Interviewer: The target is a CoA-binding protein from Pseudomonadota, and its site mixes nonpolar patches with lysines, arginines and glutamates. How does a binder cover the greasy parts while satisfying the charges around them?

The target sequence is: MPSNQPDQMRAILESVRTIALVGASEKTHRPSHEVMEFMQGHGYRVIPVNPRLAGQKVLGETVYADITSLPEPVDMVELFLAPERTDAVIDQAIELKVPVIWMQIGVINEVGAARAEAAGLTVVMDKCPKQEIPRQGIPAIGSDL

The starting 80-residue minibinder is: DDDDDFDDDFDDIDDIIIFFYYLYSQLKFLGRAGRFDREFRYLQRRVNEFRAGRLSERERRELRRQLYLLARRYYDYRRR

Computed backbone of the complex, before any changes:
């Protein structure tokens, strides 16, 4: 079970810049859409990932089919997937040496999380960055205002 | 209309489960969840039964509808 310590989540959110968001949606009421929009508004680069939408645009970003085809390395992979579909992406993140895996609220895969942690990745599970940023007062990336 | 997308856009029950938990969690963060706690606990138990493989196909479809309806109520309430 990931520790989900508040100061660990703060350190992650202060240090990551480019995020692959898996399970992205063009539909504005979906959690992945709301979180993508929020994170963009907070200064993060968010690359949407969804094989169904590959080649389309979501919130101004080109959608990719999977994290192995991204145009640049990412600091974090955030998962909005059924728990049983997270294993493949977790294994890809391990192979790509992505530093952080973040599983959204309602996304719980304890076995996959343990596997990622054993491989040296940091895992946050069953949490939302859109909640943690205001809860902990984390400033927007590049905020001098 | 954009409401049609809301009604039909969940391809499987796990997408609705994420939506349901996300919205309830936001209401908790805002201190506005209390009136929904009983309904949330009931459906959370049914989600646990689904994840344990204890629901029939008909029960899974019913849970999907119940989660969708309650999540829609959370979404509308949050916007107030």
């Amino acid at each position: 079970m990931p520790s989900n310590q508040p100061d660990q989540m703060r350190a992650i959110l202060e240090s990551v810049r480019t995020i692959a968001l898996v399970g992205a949606s063009e539909k504005t009421h979906r959690p992945s859409h709301e979180v993508m929009e929020f994170m963009q508004g907070h200064g993060y680069r968010v690359i949407p990932v969804n094989p169904r939408l590959a080649g389309q645009k979501v919130l101004g970003e080109t959608v990719y089919a999977d994290i192995t085809s991204l145009p640049e390395p990412v600091d974090m992979v955030e998962l909005f997937l059924a728990p049983e579909r997270t294993d493949a992406v977790i294994d890809q993140a391990i192979e790509l040496k992505v530093p952080v895996i973040w599983m959204q609220i309602g996304v719980i895969n304890e076995v996959g999380a343990a596997r990622a942690e054993a491989a040296g990745l940091t895992v946050v599970m069953d949490k939302c960055p859109k909640q943690e940023i205001p809860r902990q007062g984390i400033p927007a990336i590049g905020s001098d205002l | 209309d954009d409401d049609d997308d809301f009604d039909d856009d969940f391809d499987d029950i796990d997408d609705i489960i994420i939506f349901f938990y996300y919205l309830y969690s936001q209401l908790k963060f805002l201190g506005r969840a209390g009136r929904f706690d009983r309904e949330f606990r009931y459906l959370q138990r049914r989600v646990n039964e689904f994840r344990a493989g204890r629901l029939s196909e008909r029960e899974r479809r019913e849970l999907r509808r119940q989660l969708y309806l309650l999540a829609r109520r959370y979404y509308d309430y949050r916007r107030r």

Designer: Each swap is judged against the baseline, the best design so far. Every structure and outcome here is a computed view of the interface, with no laboratory measurement behind it.

Interviewer: The first step is Asp9Ser, Tyr21Leu and Ser25Gly. The binder's loop residue Asp9 touches target Lys27 and pairs with Arg30. In its first helix, Tyr21 rests on target Gly106, and Ser25 meets target Ile105 and Gln131. What happens to affinity?

Designer: It is predicted to stay about the same, so the baseline stands. Ser9 hydrogen-bonds to target Arg30, while Leu21 and Gly25 only graze the surface. New contacts elsewhere, including binder Tyr22 with target Lys130, may offset the losses.

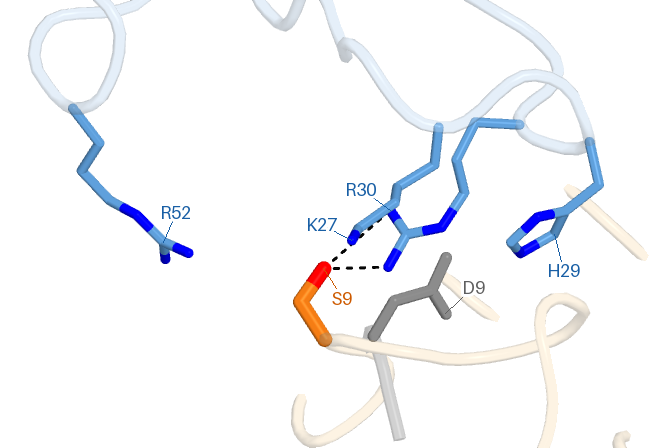
Asp9Ser, with the old side chain gray, the new one orange, and target Lys27, His29, Arg30 and Arg52 blue. Dashes in these pictures mark polar contacts in a single prediction; the text goes by what most predictions agree on, which may be fewer bonds.

Interviewer: Arg78, in the binder's third helix, forms a salt bridge with target Glu34, close to the like charge of target Lys130. Does Arg78Asn outperform the baseline?

Designer: No, it is predicted to underperform badly. Asn78 makes no lasting contact, and binder Tyr22 loses its packing against target Glu34 and Cys128. The salt bridge probably outweighs any repulsion from the lysine.

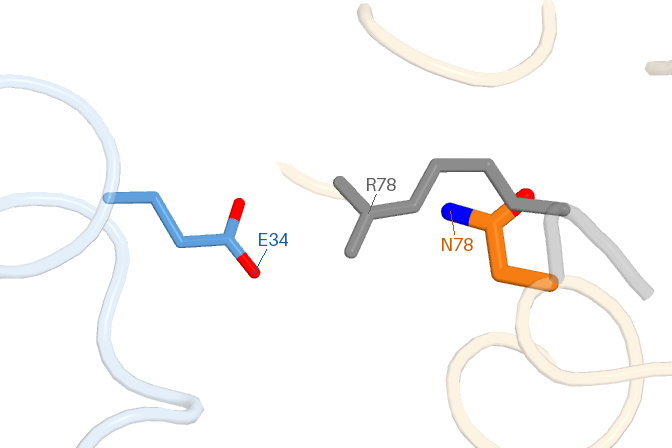
Arg78Asn, shown with target Glu34.

Interviewer: Explain what Asp9Asn, Phe10His and Arg78Asp do together. Binder Asp9 and Phe10 both hold target Arg30, and Arg78 pairs with target Glu34.

Designer: They greatly impair modelled binding. None of the replacements keeps a steady contact. An aspartate is a poor partner for a glutamate, but releasing target Arg30 could also contribute.

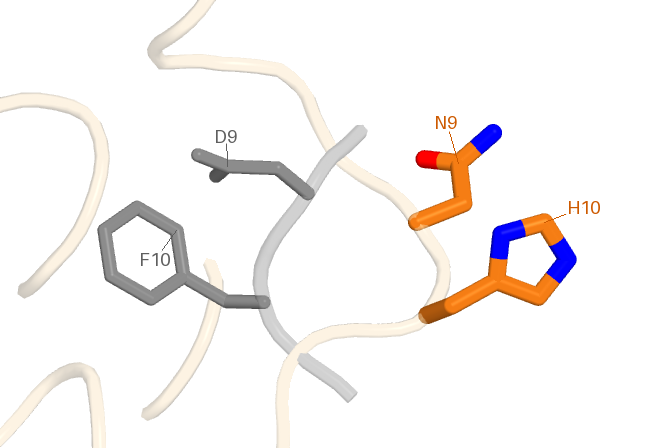
Asp9Asn and Phe10His, with the old binder laid onto the new pose and no target residue close enough to draw.

Interviewer: Asp12, in the binder's loop, makes a salt bridge with target Arg85. If Asp12Glu were built, would it beat the baseline?

Designer: Probably not; they are predicted to be even, and the swap is dropped. Glu12 only brushes that arginine, which suggests this bridge contributes little.

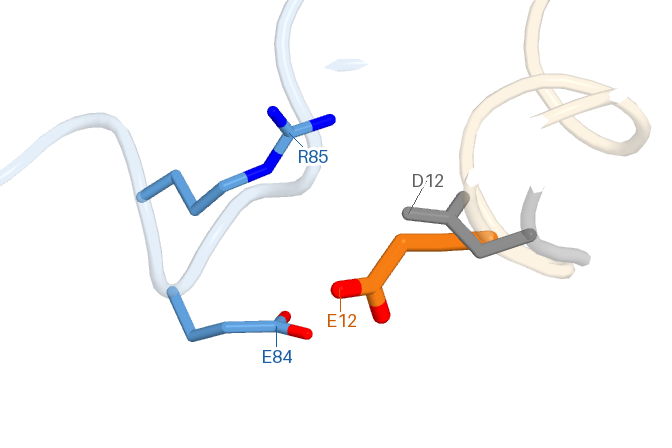
Asp12Glu beside target Glu84 and Arg85.

Interviewer: Binder Phe19 lies against target His29 and Pro31, Ser25 against target Ile105, and second-helix Arg51 against target Pro83. Are Phe19Lys, Ser25Gln and Arg51Val likely to strengthen binding?

Designer: No, they are expected to weaken it sharply. Lys19 hydrogen-bonds to target His29 but brings positive charge near target Arg30. Gln25 keeps the serine's partners, while Val51 loses contact. Repulsion is plausible, though no swap is isolated.

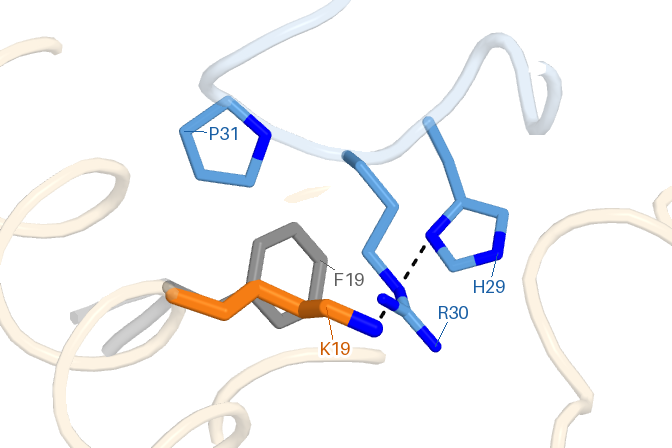
Phe19Lys among target His29, Arg30 and Pro31.

Interviewer: What do Phe10Ser, Tyr21Gly and Tyr75Glu do to affinity? The old rings touch target Arg30, Gly106 and His29 respectively, with Tyr75 reaching from the third helix.

Designer: They greatly reduce predicted affinity. Ser10 loses contact, Gly21 hardly reaches target Ile105, and Glu75 sits near the like charge of target Glu34. Both lost aromatic packing and repulsion may matter.

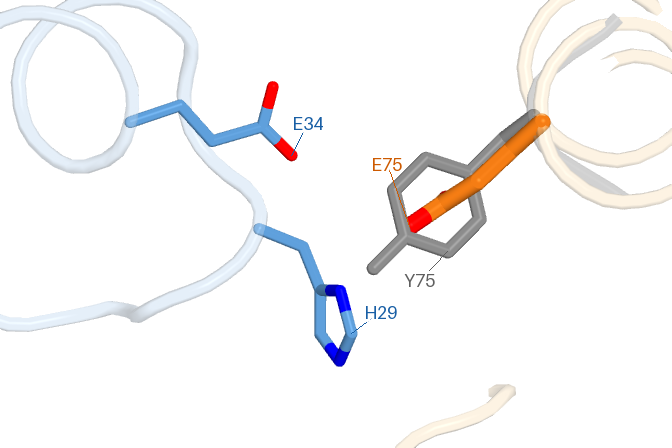
Tyr75Glu with target His29 and Glu34.

Interviewer: Does Tyr75Gln alone, replacing that ring against target His29, outperform the baseline?

Designer: No, it underperforms in the prediction. Gln75 just skims the histidine, and binder Phe6 loses its contact there too. The tyrosine seems to support a small aromatic cluster around target His29.

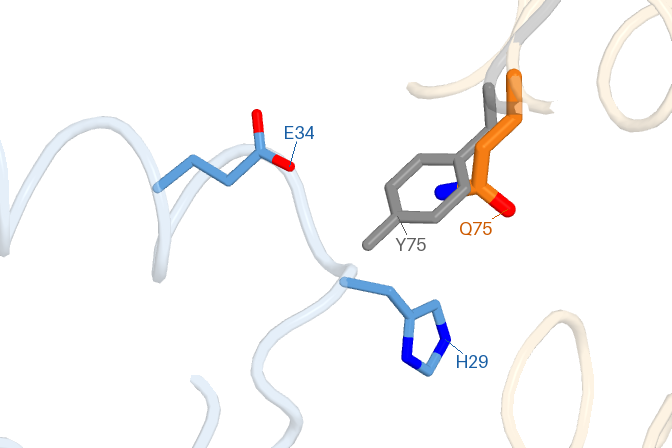
Tyr75Gln with target His29 and Glu34.

Interviewer: Tyr22, in the binder's first helix, nestles against target Pro31, Glu34, Val35 and Cys128 and hydrogen-bonds to that glutamate. Explain what Tyr22Glu does.

Designer: It severely impairs predicted binding. No reliable pose emerges, so I cannot describe new contacts. Presumably a carboxylate is unwelcome in a largely nonpolar spot beside another acid.

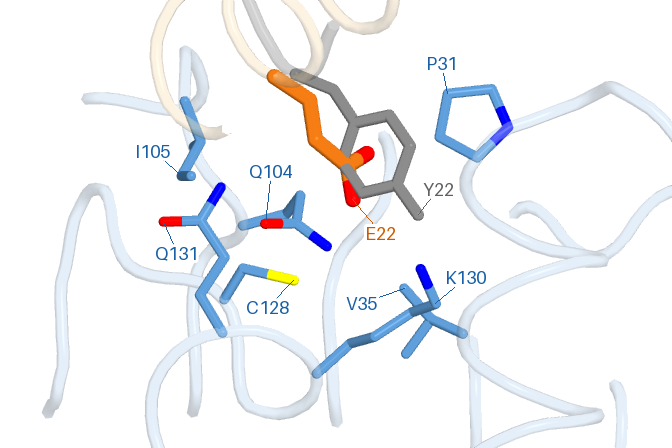
Tyr22Glu with target Pro31, Val35, Gln104, Ile105, Cys128, Lys130 and Gln131.

Interviewer: Binder Gln26, a helical turn along, only grazes target Glu34, Lys130 and Gln131. Would Gln26Glu, if built, beat the baseline?

Designer: Most likely, yes. It is predicted to bind better and becomes the baseline. Glu26 forms a salt bridge with target Lys130 and a hydrogen bond with Gln131, apparently outweighing its closeness to target Glu34. Binder Arg51 also pairs with target Glu84, while binder Tyr22 trades some packing for a hydrogen bond to target Lys130.

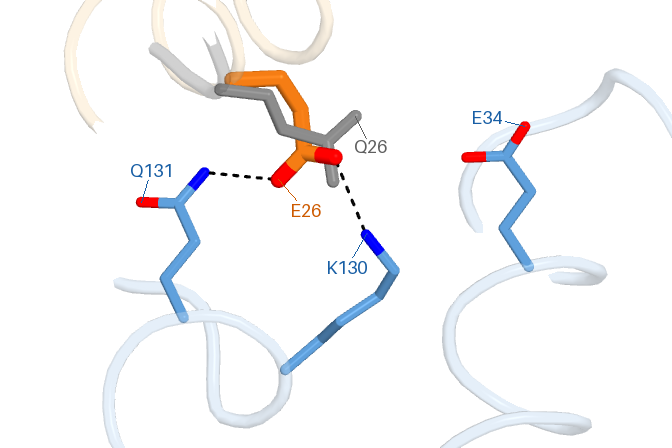
Gln26Glu among target Glu34, Lys130 and Gln131.

Interviewer: Binder Tyr22 now rests on target Pro31 and Val35 and hydrogen-bonds to Glu34 and Lys130. Is Tyr22Ile likely to strengthen binding?

Designer: No, the prediction is much weaker binding. Ile22 touches target Pro31, Gln104 and Ile105, but its side chain cannot hydrogen-bond. Greasiness alone seems a poor substitute for the ring's reach and polar tip.

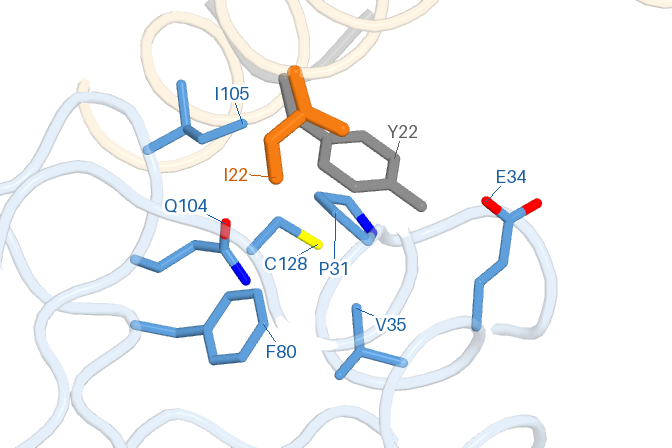
Tyr22Ile with target Pro31, Glu34, Val35, Phe80, Gln104, Ile105 and Cys128.

Interviewer: Binder Ser25 sits against target Ile105 and hydrogen-bonds to Gln131. What does Ser25Leu do to affinity?

Designer: It reduces computed affinity drastically, leaving no trustworthy pose. I infer that space is tight. That fits glycine appearing in a neutral step and glutamine in a poor one, though both came with other swaps.

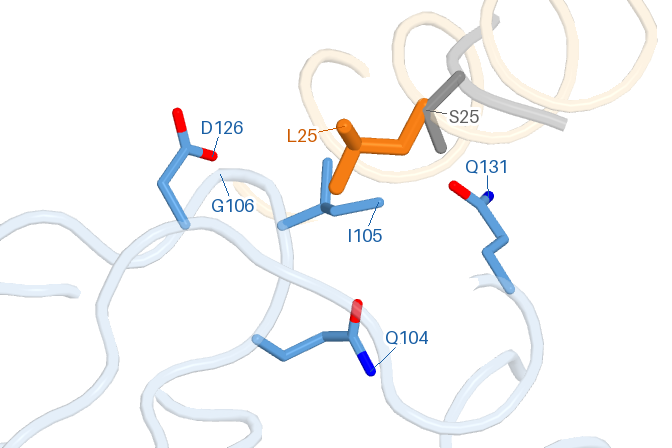
Ser25Leu laid onto the earlier design's pose, with target Gln104, Ile105, Gly106, Asp126 and Gln131.

Interviewer: Binder Glu26 pairs with target Lys130, Arg51 with target Glu84, and Tyr75 leans on target His29. Does combining Glu26Asp, Arg51Tyr and Tyr75Gln outperform the baseline?

Designer: No, it is predicted to fall far behind. Asp26 and Tyr51 lose the salt bridges, though Gln75 hydrogen-bonds to the backbone of target His29. Aspartate may be too short, but Tyr75Gln already carries a cost alone.

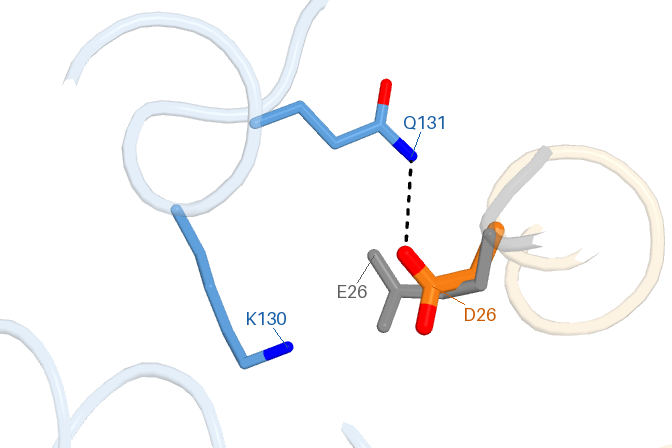
Glu26Asp with target Lys130 and Gln131.

Interviewer: Explain what Asp8Leu, Asp12Glu and Ile18Tyr do. In this baseline, binder Asp8 has no regular partner, Asp12 brushes target Arg85, and first-helix Ile18 touches target Leu81.

Designer: They strongly impair modelled binding. Leu8 and Glu12 hold nothing steadily, while Tyr18 reaches target Pro31, Phe80, Gln104, Ile105 and Val107. Binder Tyr22 loses its bond to target Lys130. The bulky ring may disturb the fit, but the contacts do not settle the cause.

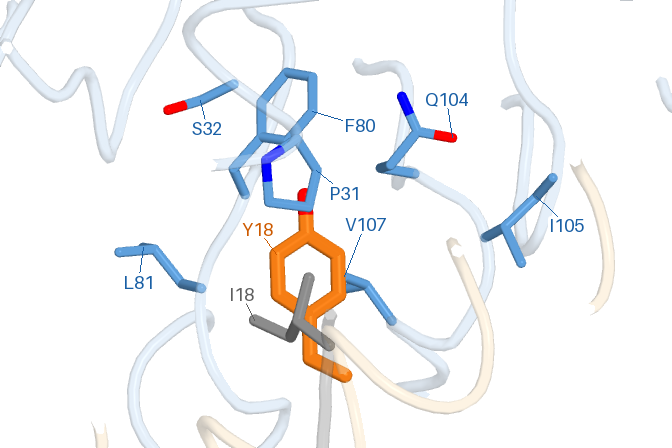
Ile18Tyr with target Pro31, Ser32, Phe80, Leu81, Gln104, Ile105 and Val107.

Interviewer: Along the binder's first helix, Asp15 scarcely reaches target Arg30, Ile18 touches target Leu81, and Leu23 has no stable contact. Would a variant with Asp15Glu, Ile18Leu and Leu23Gln beat the baseline?

Designer: Most likely, yes. Predicted binding improves, and all three swaps enter the baseline. Glu15 bridges target Arg30 and Arg52, Leu18 covers target Leu81, Gly106 and Val107, and Gln23 grazes target His29. Binder Asp11 also pairs with target Arg52. Longer acidic reach and a better nonpolar fit are plausible reasons, but the credit cannot be divided.

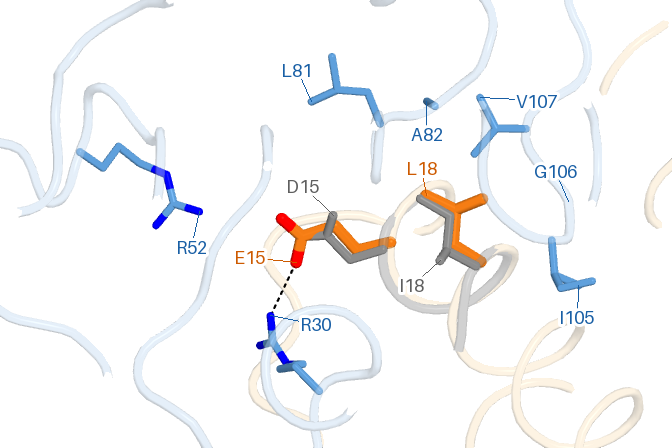
Ile18Leu and Asp15Glu with target Arg30, Arg52, Leu81, Ala82, Ile105, Gly106 and Val107.

Interviewer: Glu15Asp and Leu18Ile reverse the swaps at those arginines and that nonpolar patch, and Leu27Ala trims a binder residue with no steady target contact. Is this step likely to strengthen binding?

Designer: No, it is expected to weaken it. Asp15 pairs with target Arg85 instead, and Ile18 misses target Gly106. This supports a role for binder position 15 or 18, although Ala27 could affect the binder's own fold.

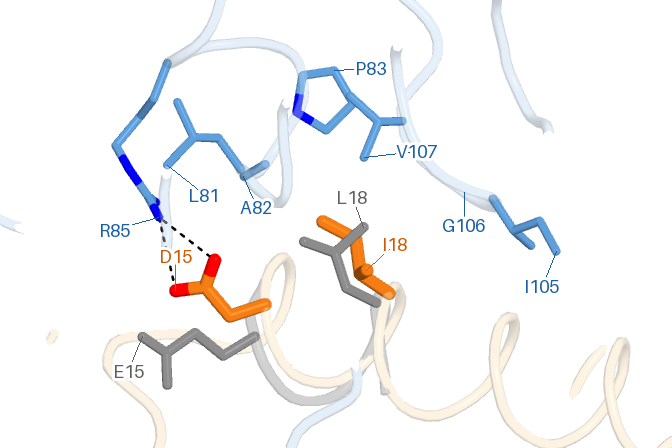
Leu18Ile and Glu15Asp with target Leu81, Ala82, Pro83, Arg85, Ile105, Gly106 and Val107.

Interviewer: Phe29, in the binder's first helix, lies across target Gln131, Pro134 and Arg135. What does Phe29Trp do to affinity?

Designer: It reduces predicted affinity. Trp29 keeps the same partners, but binder Ser25 loses its backbone hydrogen bond with target Gln131, and binder Asp9 its salt bridge with target Arg30. The larger ring may nudge the binder out of position.

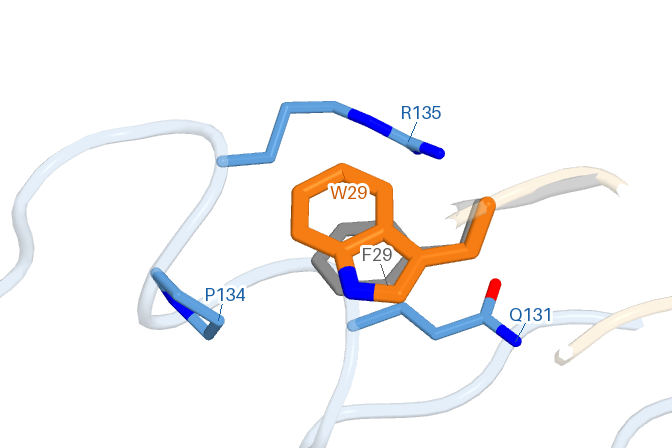
Phe29Trp against target Gln131, Pro134 and Arg135.

Interviewer: Does the combination of Phe10Tyr, Tyr75Thr and Arg78Asn outperform the baseline? The old residues engage target Arg30, His29 and Glu34 respectively.

Designer: No, it is predicted to underperform by a wide margin. Tyr10 stays on target Arg30, but Thr75 and Asn78 both disengage. Given the earlier single swaps, the third helix is the likelier source of trouble.

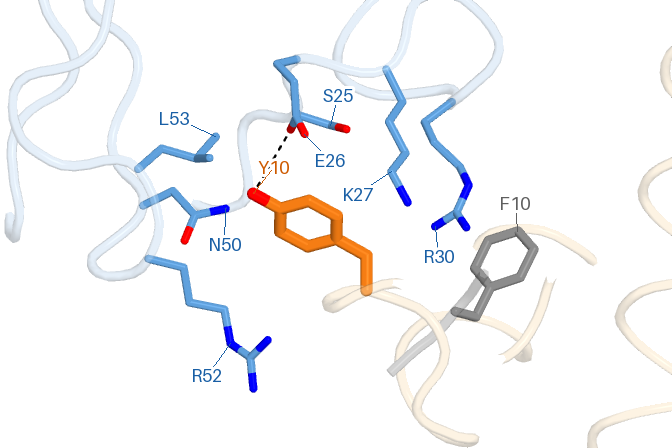
Phe10Tyr with the target's Ser25, Glu26, Lys27, Arg30, Asn50, Arg52 and Leu53.

Interviewer: Explain what Phe10Tyr, Tyr22Lys and Tyr75His do. Binder Phe10 touches target Arg30, Tyr22 meets target Pro31, Val35 and Glu34, and Tyr75 rests on target His29.

Designer: They greatly impair computed binding, and the pose shifts. Tyr10 and His75 keep their partners, while Lys22 lies against target Pro31, Phe80 and Gln104 without pairing with Glu34. Losing binder Tyr22 is my main suspect, as its other replacements also fare poorly.

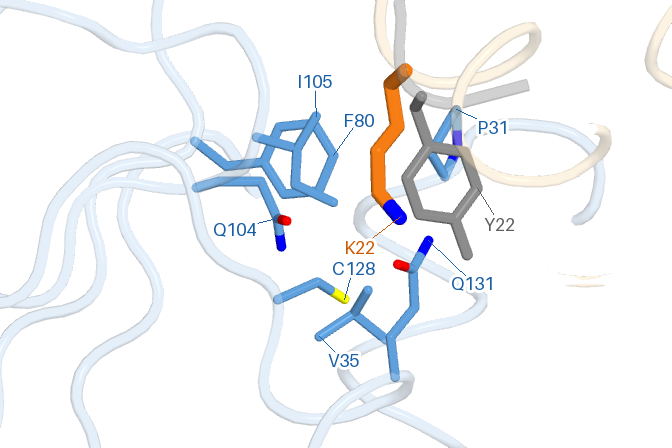
Tyr22Lys with target Pro31, Val35, Phe80, Gln104, Ile105, Cys128 and Gln131.

Interviewer: Which design comes out best overall?

Designer: The one carrying Asp15Glu, Ile18Leu, Leu23Gln and Gln26Glu. It is predicted to bind far better than the start, with a confidently modelled interface.

Its sequence is: DDDDDFDDDFDDIDEIILFFYYQYSELKFLGRAGRFDREFRYLQRRVNEFRAGRLSERERRELRRQLYLLARRYYDYRRR

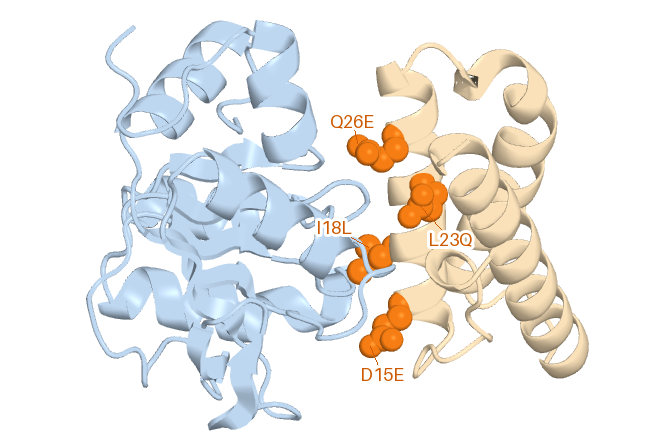
The whole final complex, with the target pale blue, the binder pale orange, and side chains that differ from the start as orange spheres.

Interviewer: So what does this target want from a binder?

Designer: The predictions favor a closely fitted helix flanked by complementary charges. At its center, keep binder Tyr22, with its ring on target Pro31 and Val35 and its hydrogen bond to Glu34. Keep a small residue at binder position 25, against target Ile105, and phenylalanine at 29, against target Pro134. Binder Leu18 appears to suit the patch at target Leu81 and Val107, and Phe19 the one at target His29 and Pro31, though that evidence comes from combined swaps.

Around this core, they favor acids long enough to reach the target's bases: binder Glu26 for target Lys130 and, less certainly, Glu15 for target Arg30 and Arg52. The third helix should supply Tyr75 for target His29 and Arg78 for target Glu34.

They argue against replacing binder Tyr22, adding bulk at 25 or 29, or removing the ring at 75 or the positive charge at 78. More tentatively, avoid tyrosine at 18, lysine at 19 and an acid at 75.